The target was the addiction module toxin RelE from an Alphaproteobacteria bacterium: MFTVVENPYFIKKASKILTDEQRIELIDFISVNYNRGDTISGSGGVKKLRFAHQTGKGKSGASRVIYLVLDQKGCVHLIDIFEKNTKENLSDADKNAMKKLTEILKK

The starting binder was a nanobody: EVQLVESGGGLVQAGESLRLSCAASGSTSSIITWGWYRQPPGKQREGVAAIYKSGETFYAESVKGRFAISKANAKNTVYLQMNSLRPEDTAVYYCKVTDRKGAYWGQGTQVTVSS

In silico complex, binder last:
Amino acid sequence: MFTVVENPYFIKKASKILTDEQRIELIDFISVNYNRGDTISGSGGVKKLRFAHQTGKGKSGASRVIYLVLDQKGCVHLIDIFEKNTKENLSDADKNAMKKLTEILKK
Amino acid sequence: EVQLVESGGGLVQAGESLRLSCAASGSTSSIITWGWYRQPPGKQREGVAAIYKSGETFYAESVKGRFAISKANAKNTVYLQMNSLRPEDTAVYYCKVTDRKGAYWGQGTQVTVSS
Repeated sequence: MFTVVENPYFIKKASKILTDEQRIELIDFISVNYNRGDTISGSGGVKKLRFAHQTGKGKSGASRVIYLVLDQKGCVHLIDIFEKNTKENLSDADKNAMKKLTEILKK
Repeated sequence: EVQLVESGGGLVQAGESLRLSCAASGSTSSIITWGWYRQPPGKQREGVAAIYKSGETFYAESVKGRFAISKANAKNTVYLQMNSLRPEDTAVYYCKVTDRKGAYWGQGTQVTVSS
């Protein structure tokens, strides 16, 4: 069973986007769905996945969750989160920062 | 504290259906998520399906369209309807609930699907 680890930056970002209950729901969602995400090109293997958290309000409520799966360590690192439509594309600088982070986490 | 008891497992042939039940007792009003996990022989436990407090559900890709999770709030019971069973669905199935204090697991129920 894979352990979901919340990185400090993720915790900070998620506290502005999700309630505590929604954060617990996200952790369970990732534990079931971590292999569904799309790999971000140029990021060292970081994945993105959509998480819906405001279903039923008549407007789409979703976040993009940024995470890394470390198969050999049996864990998933939650790295970052954005509300849908607040950051449509990741910059090359964003991707390079992710690549550096993956090198640290893989050790 | 929450205690969970799974039931409904058994031996079936491929293509048949089973319905698993998980009865929760204790401090059940604080439960945020209900889920089903399974451990195939010789493999790690993996997520199968979950249902949120809101009633929203989600599934692993391997079972989507064949399995359905539901809950009966008045009975503090969550169900997993498993249709079109395949030999690779053979596993011990576990119920899990999560509240703000942590996760609670049932004892597991064996599902065996023969070809």

Residues are numbered sequentially along each chain, not by an antibody scheme. Every structure and outcome here is a prediction, and none rests on a binding measurement.

The site was mostly helical, with the target's acidic Asp20, Glu21, Glu25 and Asp28 lying among the nonpolar Ile24, Phe29 and Val32. All three of the nanobody's CDR loops reached this surface. Its framework contributed too: Tyr37 hydrogen-bonded to the target's Ser31, Glu61 paired with the target's Arg36, and Arg45 and Trp105 lay against the target's Met1. Each design was made from the running best, initially the starting nanobody, and compared with it.

The first design made the substitution F58Y in CDR2, where the binder's Phe58 rested on the target's Phe29. The result was a predicted loss, and the complex could not be modelled with confidence. Tyrosine adds only a hydroxyl, so this spot may lack either the room or a hydrogen-bond partner for a polar ring tip.

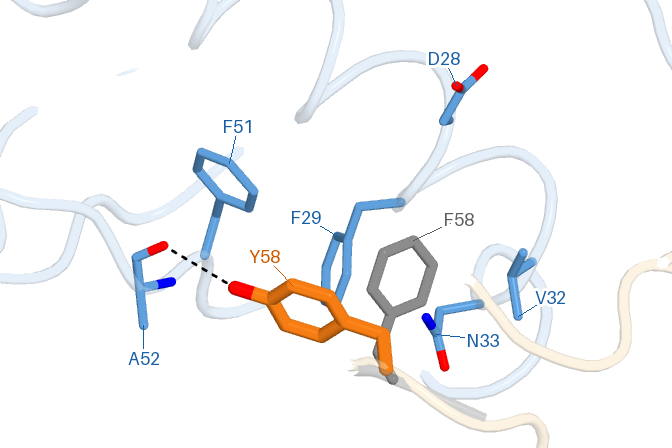
F58Y near the target's Asp28, Phe29 and Val32, with the old side chain gray, the new one orange and target residues blue. Dashes in these pictures mark polar contacts in a single prediction; the discussion ignores those that don't recur across predictions.

Next, T33S, Y52R, K53S and F58W came together. Binder Thr33 had touched the target's Glu25 and hydrogen-bonded to Asp28, Tyr52 had met the side chain and backbone of Glu25, Lys53 had formed a salt bridge with Glu21, and Phe58 had covered Phe29. A large predicted loss followed, with no reliable binding geometry. With four contacts disturbed at once, no single substitution could be blamed.

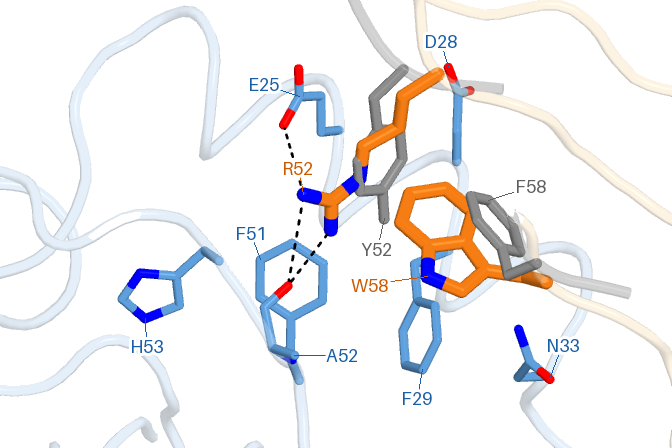
Y52R and F58W beside the target's Glu25, Asp28 and Phe29.

T33F changed only the binder's CDR1 threonine, which sat against the target's Glu25 and Asp28 and hydrogen-bonded to the latter. This brought a large predicted loss and left the nanobody's placement uncertain. A phenyl ring probably demanded more space than those two acids allowed.

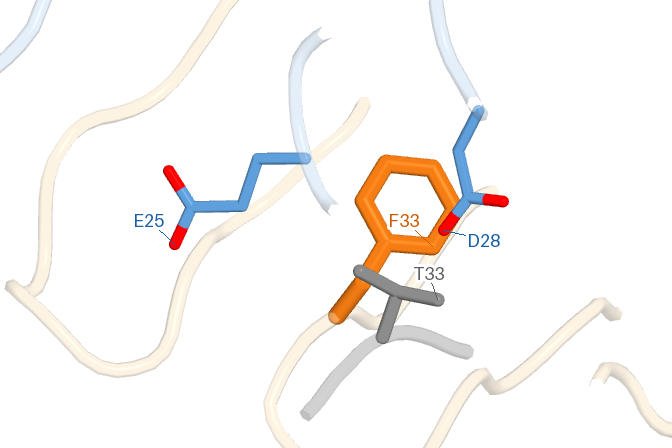
T33F with the target's Glu25 and Asp28.

Y52K replaced the binder tyrosine that leaned on the target's Glu25 and hydrogen-bonded to its backbone. It gave a predicted gain and became the running best. Lys52 kept contact with Glu25 but dropped the hydrogen bond. No salt bridge appeared in this model, although a flexible, positive side chain plausibly suited the acidic surroundings.

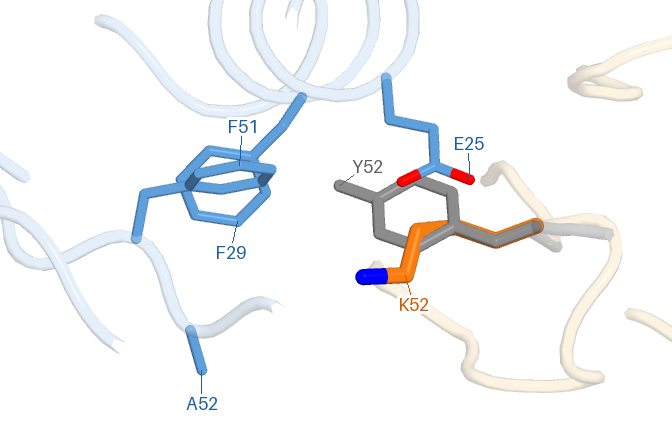
Y52K near the target's Glu25, Phe29 and Ala52.

With T33I, the binder exchanged a threonine touching the target's Glu25 and hydrogen-bonding to Asp28 for a nonpolar residue. The prediction was essentially unchanged, so threonine stayed. Ile33 contacted both acids without the hydrogen bond. Binder Thr98 also lost its bond to Asp28, and Tyr37 traded contact with the target's Met1 for packing against Ser31. Isoleucine shares threonine's beta-branched shape, suggesting that fit mattered more here than the hydroxyl.

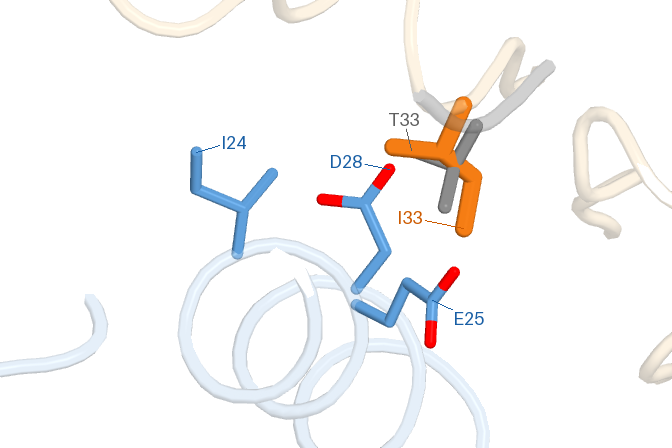
T33I among the target's Ile24, Glu25 and Asp28.

In CDR3, R100L replaced an arginine that lay against the target's Asp20 and formed a salt bridge with it. Neither a gain nor a loss was predicted, and arginine was retained. Leu100 still touched Asp20, so the charge pair seemed dispensable, as salt bridges exposed to water often are.

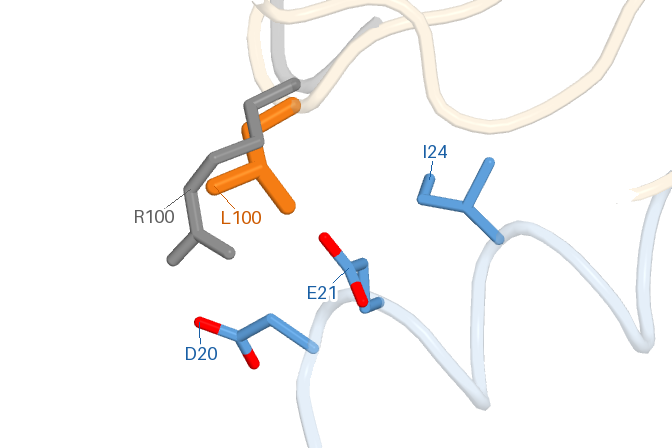
R100L beside the target's Asp20, Glu21 and Ile24.

Binder Tyr59, which only grazed the target's Val32, Asn33 and Arg36, was the subject of Y59I. This design registered a predicted loss. Ile59 still brushed Val32 and Asn33 but no longer reached Arg36. Such light contacts hardly explained the result; the tyrosine may have helped support CDR2.

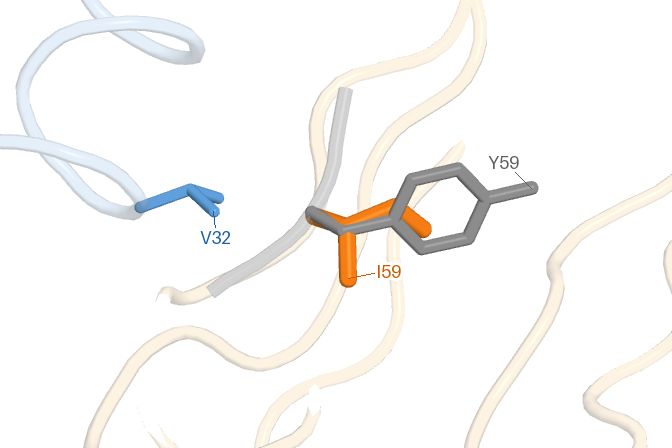
Y59I with the target's Val32.

W34T altered a CDR1 tryptophan that had no consistent contact with the target. A predicted gain made this the running best, now carrying Y52K and W34T. Thr34 stayed clear of the target too, so contacts offered no explanation. One possibility is that the smaller residue changed how the loop presented the binder's Ile32 and Thr33.

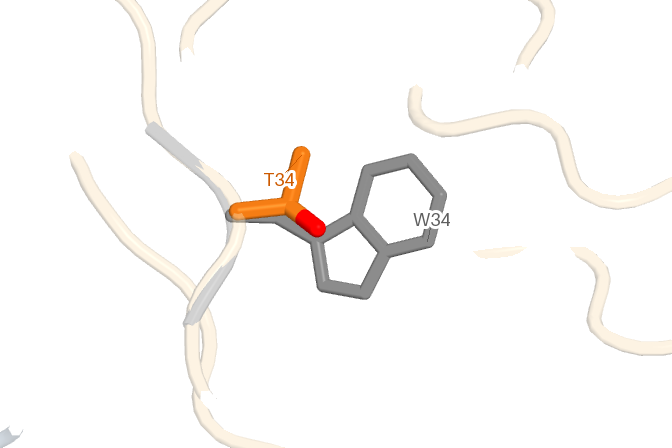
W34T, with no target residue near enough to be drawn.

T98I addressed the CDR3 threonine that touched the target's Ile24 and hydrogen-bonded to Asp28. The predicted loss was large, and no dependable complex emerged. Isoleucine removed the hydroxyl and added bulk beside a carboxylate, and either change could have been costly.

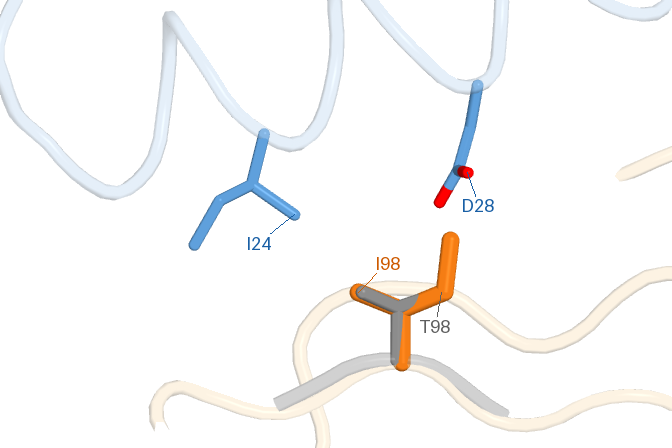
T98I overlaid on the earlier design's pose, with the target's Ile24 and Asp28.

T98S changed the same binder threonine, with its contacts to the target's Ile24 and Asp28. The design came out level with the running best and was not adopted. Ser98 preserved the hydrogen bond to Asp28 while giving up the packing against Ile24. Taken with the isoleucine result, this suggested that a small side chain with a hydroxyl was what counted, and that the methyl was optional.

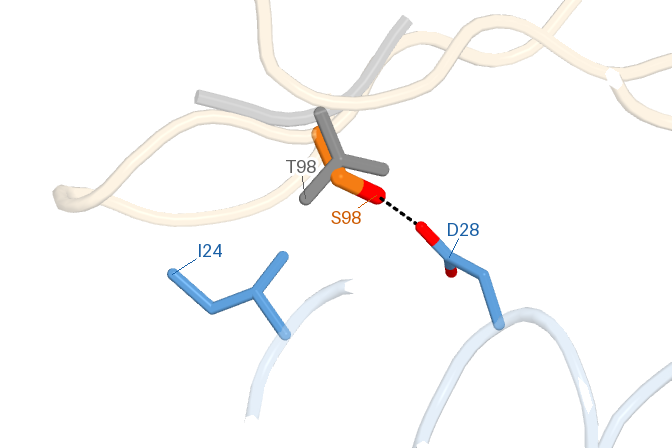
T98S next to the target's Ile24 and Asp28.

The following design combined T33Y, F58W, K96N and R100N. In the running best, binder Thr33 hydrogen-bonded to the target's Asp28, Phe58 lay across Asp28, Phe29 and Val32, and Lys96 and Arg100 formed salt bridges with Asp28 and Glu21, respectively. Together the substitutions produced a large predicted loss, with no trustworthy placement. Two side chains had grown and two positive charges had gone, so crowding and weaker attraction were both plausible causes.

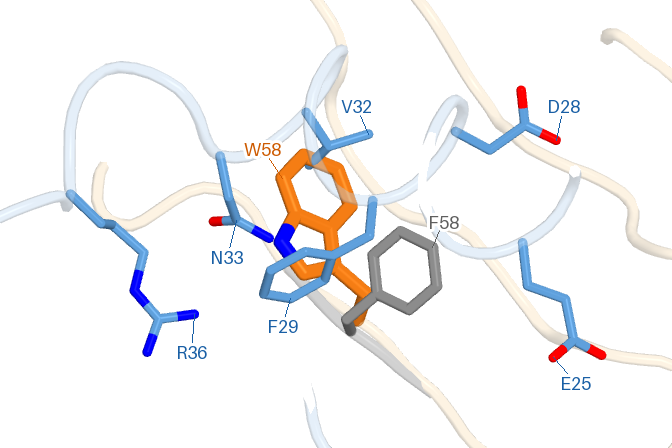
F58W superposed on the earlier design's pose, near the target's Asp28, Phe29 and Val32.

Another design joined K53R, E56D, T98S and D99T. Binder Lys53 had paired with the target's Glu21, Glu56 had skimmed the target's Ala52, Thr98 had met Ile24 and hydrogen-bonded to Asp28, and Asp99 had lightly touched Ile24. The outcome was a predicted gain, and all four were carried forward.

Arg53 kept the salt bridge, Ser98 kept the hydrogen bond, Thr99 still skimmed Ile24, and Asp56 made no lasting contact. Binder Lys52 now formed a salt bridge with the target's Glu25. Removing a negative charge near an acidic surface may have helped, but the gain belonged to the set, and T98S alone had been neutral.

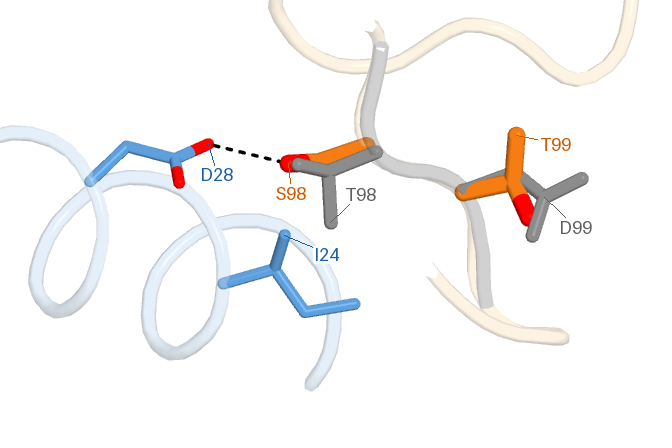
T98S and D99T near the target's Ile24 and Asp28.

T33R placed a positive charge where the binder's Thr33 now simply rested against the target's Asp28. It led to a large predicted loss and an ill-defined complex. Although the charges were complementary, arginine was probably too long for the space.

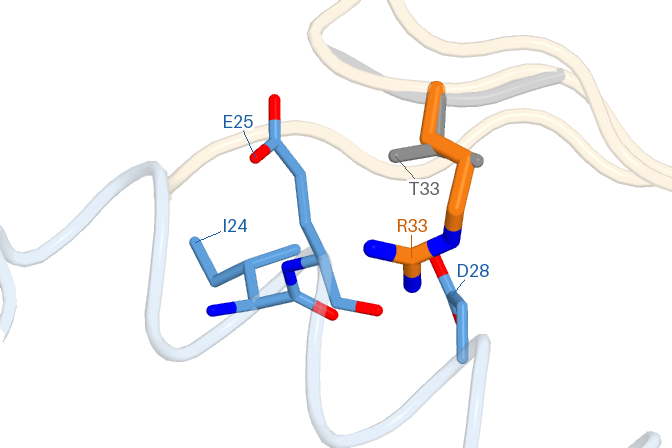
T33R laid over the earlier design's pose, with the target's Ile24, Glu25 and Asp28.

T33Y, this time alone, replaced that same threonine beside the target's Asp28. The predicted loss was again large, and the binding geometry was unresolved. Offering a hydroxyl did not rescue an aromatic ring. With phenylalanine, arginine and tyrosine all disfavored and isoleucine tolerated, a size limit was the simplest reading.

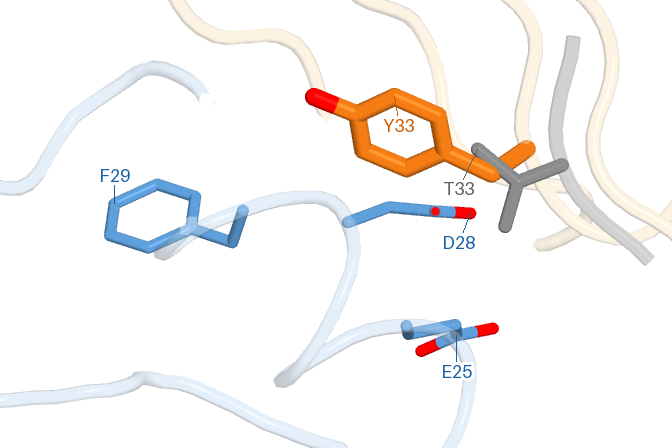
T33Y near the target's Glu25, Asp28 and Phe29.

F58L substituted an aliphatic side chain for the binder ring spanning the target's Asp28, Phe29 and Val32. A large loss was predicted. Leu58 still met Phe29 and Val32 but missed Asp28, while binder Tyr37 touched the target's Ser31 without its former hydrogen bond. Being nonpolar was apparently not enough. Since tyrosine had also lost ground, the patch seemed to prefer a flat, unsubstituted ring.

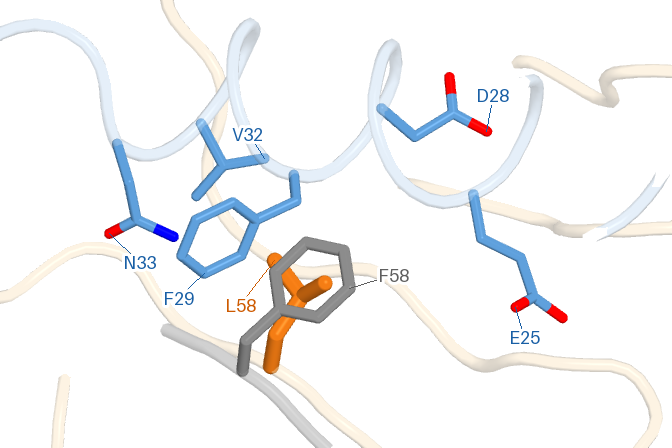
F58L against the target's Asp28, Phe29 and Val32.

I32L, S54D, F58R and Y59L were then introduced together. Binder Ile32 had lain against the target's Glu21, Ile24 and Glu25, and Phe58 against Asp28, Phe29 and Val32. Binder Ser54 had just reached the target's Gln54, and Tyr59 had brushed Val32, Asn33 and Arg36. This design suffered a large predicted loss and could not be placed reliably. Putting a charge in place of Phe58 was a reasonable suspect, though it was not tested alone.

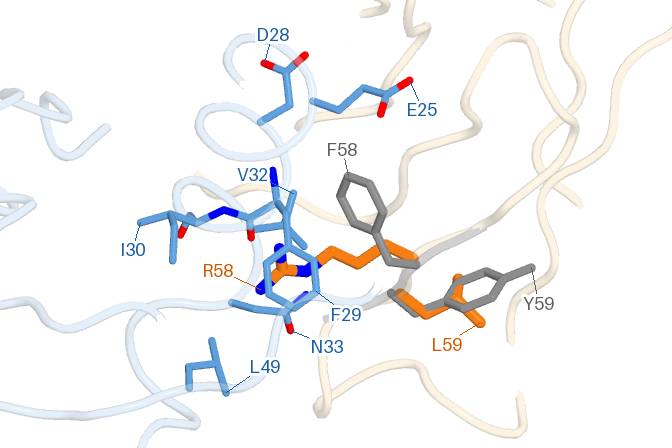
F58R and Y59L mapped onto the earlier design's pose, near the target's Phe29, Val32 and Asn33.

I32Y enlarged the binder residue lying over the target's Glu21, Ile24 and Glu25. There was no appreciable predicted change, and isoleucine remained. Tyr32 touched Glu21 and Ile24 but not Glu25, and binder Lys52 lost its salt bridge to Glu25. Position 32 seemed to have more room than its neighbor at 33.

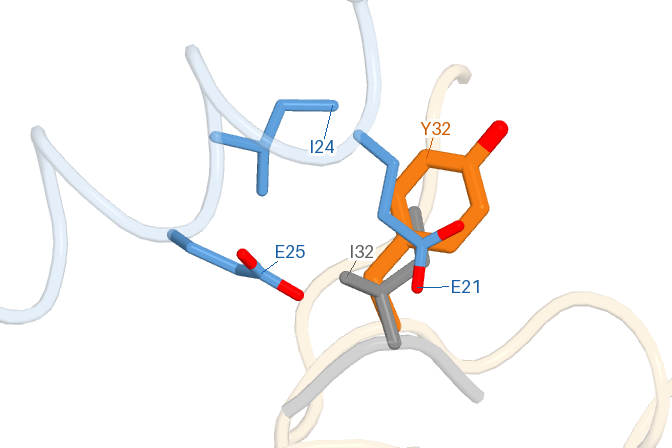
I32Y with the target's Glu21, Ile24 and Glu25.

K52Y, R53K and T99D restored three starting residues, alongside F58V. Binder Lys52 had paired with the target's Glu25 and hydrogen-bonded to the backbone of the target's Ala52. Arg53 had paired with Glu21, Thr99 had grazed Ile24, and Phe58 had spanned Asp28, Phe29 and Val32. The combination gave a large predicted loss.

Tyr52 returned to the backbone of Glu25, Lys53 and Asp99 kept their predecessors' contacts, and Val58 reached only Phe29 and Val32. Binder Ser98 lost its hydrogen bond to Asp28 while Tyr37 gained one, and Thr33 and Tyr37 added packing against the target's Ile24 and Ser31, respectively. Losing the ring and undoing Y52K both fitted earlier results, but their shares could not be separated.

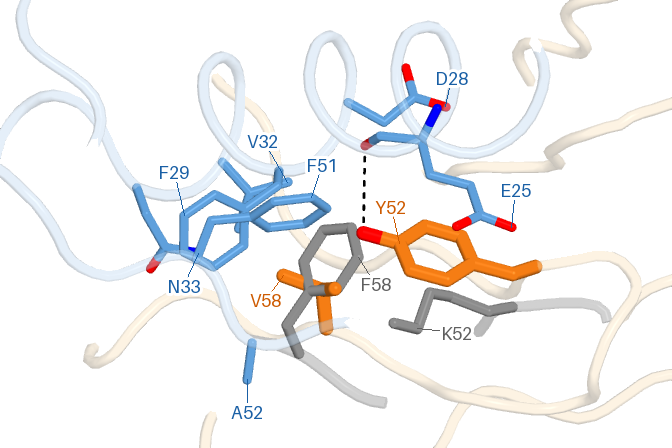
F58V and K52Y near the target's Glu25, Asp28, Phe29 and Val32.

The best design overall carried W34T, Y52K, K53R, E56D, T98S and D99T. It showed a large predicted gain over the starting nanobody, with a confidently modelled interface.

Its sequence was: EVQLVESGGGLVQAGESLRLSCAASGSTSSIITTGWYRQPPGKQREGVAAIKRSGDTFYAESVKGRFAISKANAKNTVYLQMNSLRPEDTAVYYCKVSTRKGAYWGQGTQVTVSS

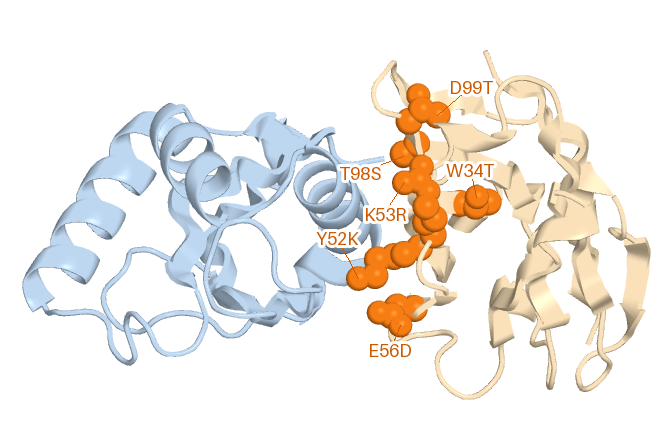
The final complex, with the target pale blue, the binder pale orange and side chains that differ from the start as orange spheres.

For this target, the predictions favored a binder built around the target's Asp28 and the neighboring Phe29 and Val32. Binder position 58 was best served by phenylalanine, position 33 by a compact, branched threonine or isoleucine, and position 98 by serine or threonine able to hydrogen-bond to Asp28. Positive side chains lined the target's acids, with Lys52 at Glu25, Arg53 at Glu21 and Lys96 at Asp28, though of these only Lys52 was tested alone. Framework contacts with the target's Met1, Ser31 and Arg36 completed the interface but were never varied.

Binder positions 32 and 100 were more forgiving, accepting tyrosine and leucine, respectively. Away from the main contacts, the predictions preferred threonine to tryptophan at 34 and tyrosine to isoleucine at 59. They argued against long or aromatic side chains at 33, isoleucine at 98, and trading away Phe58, even for residues as similar as tyrosine or leucine.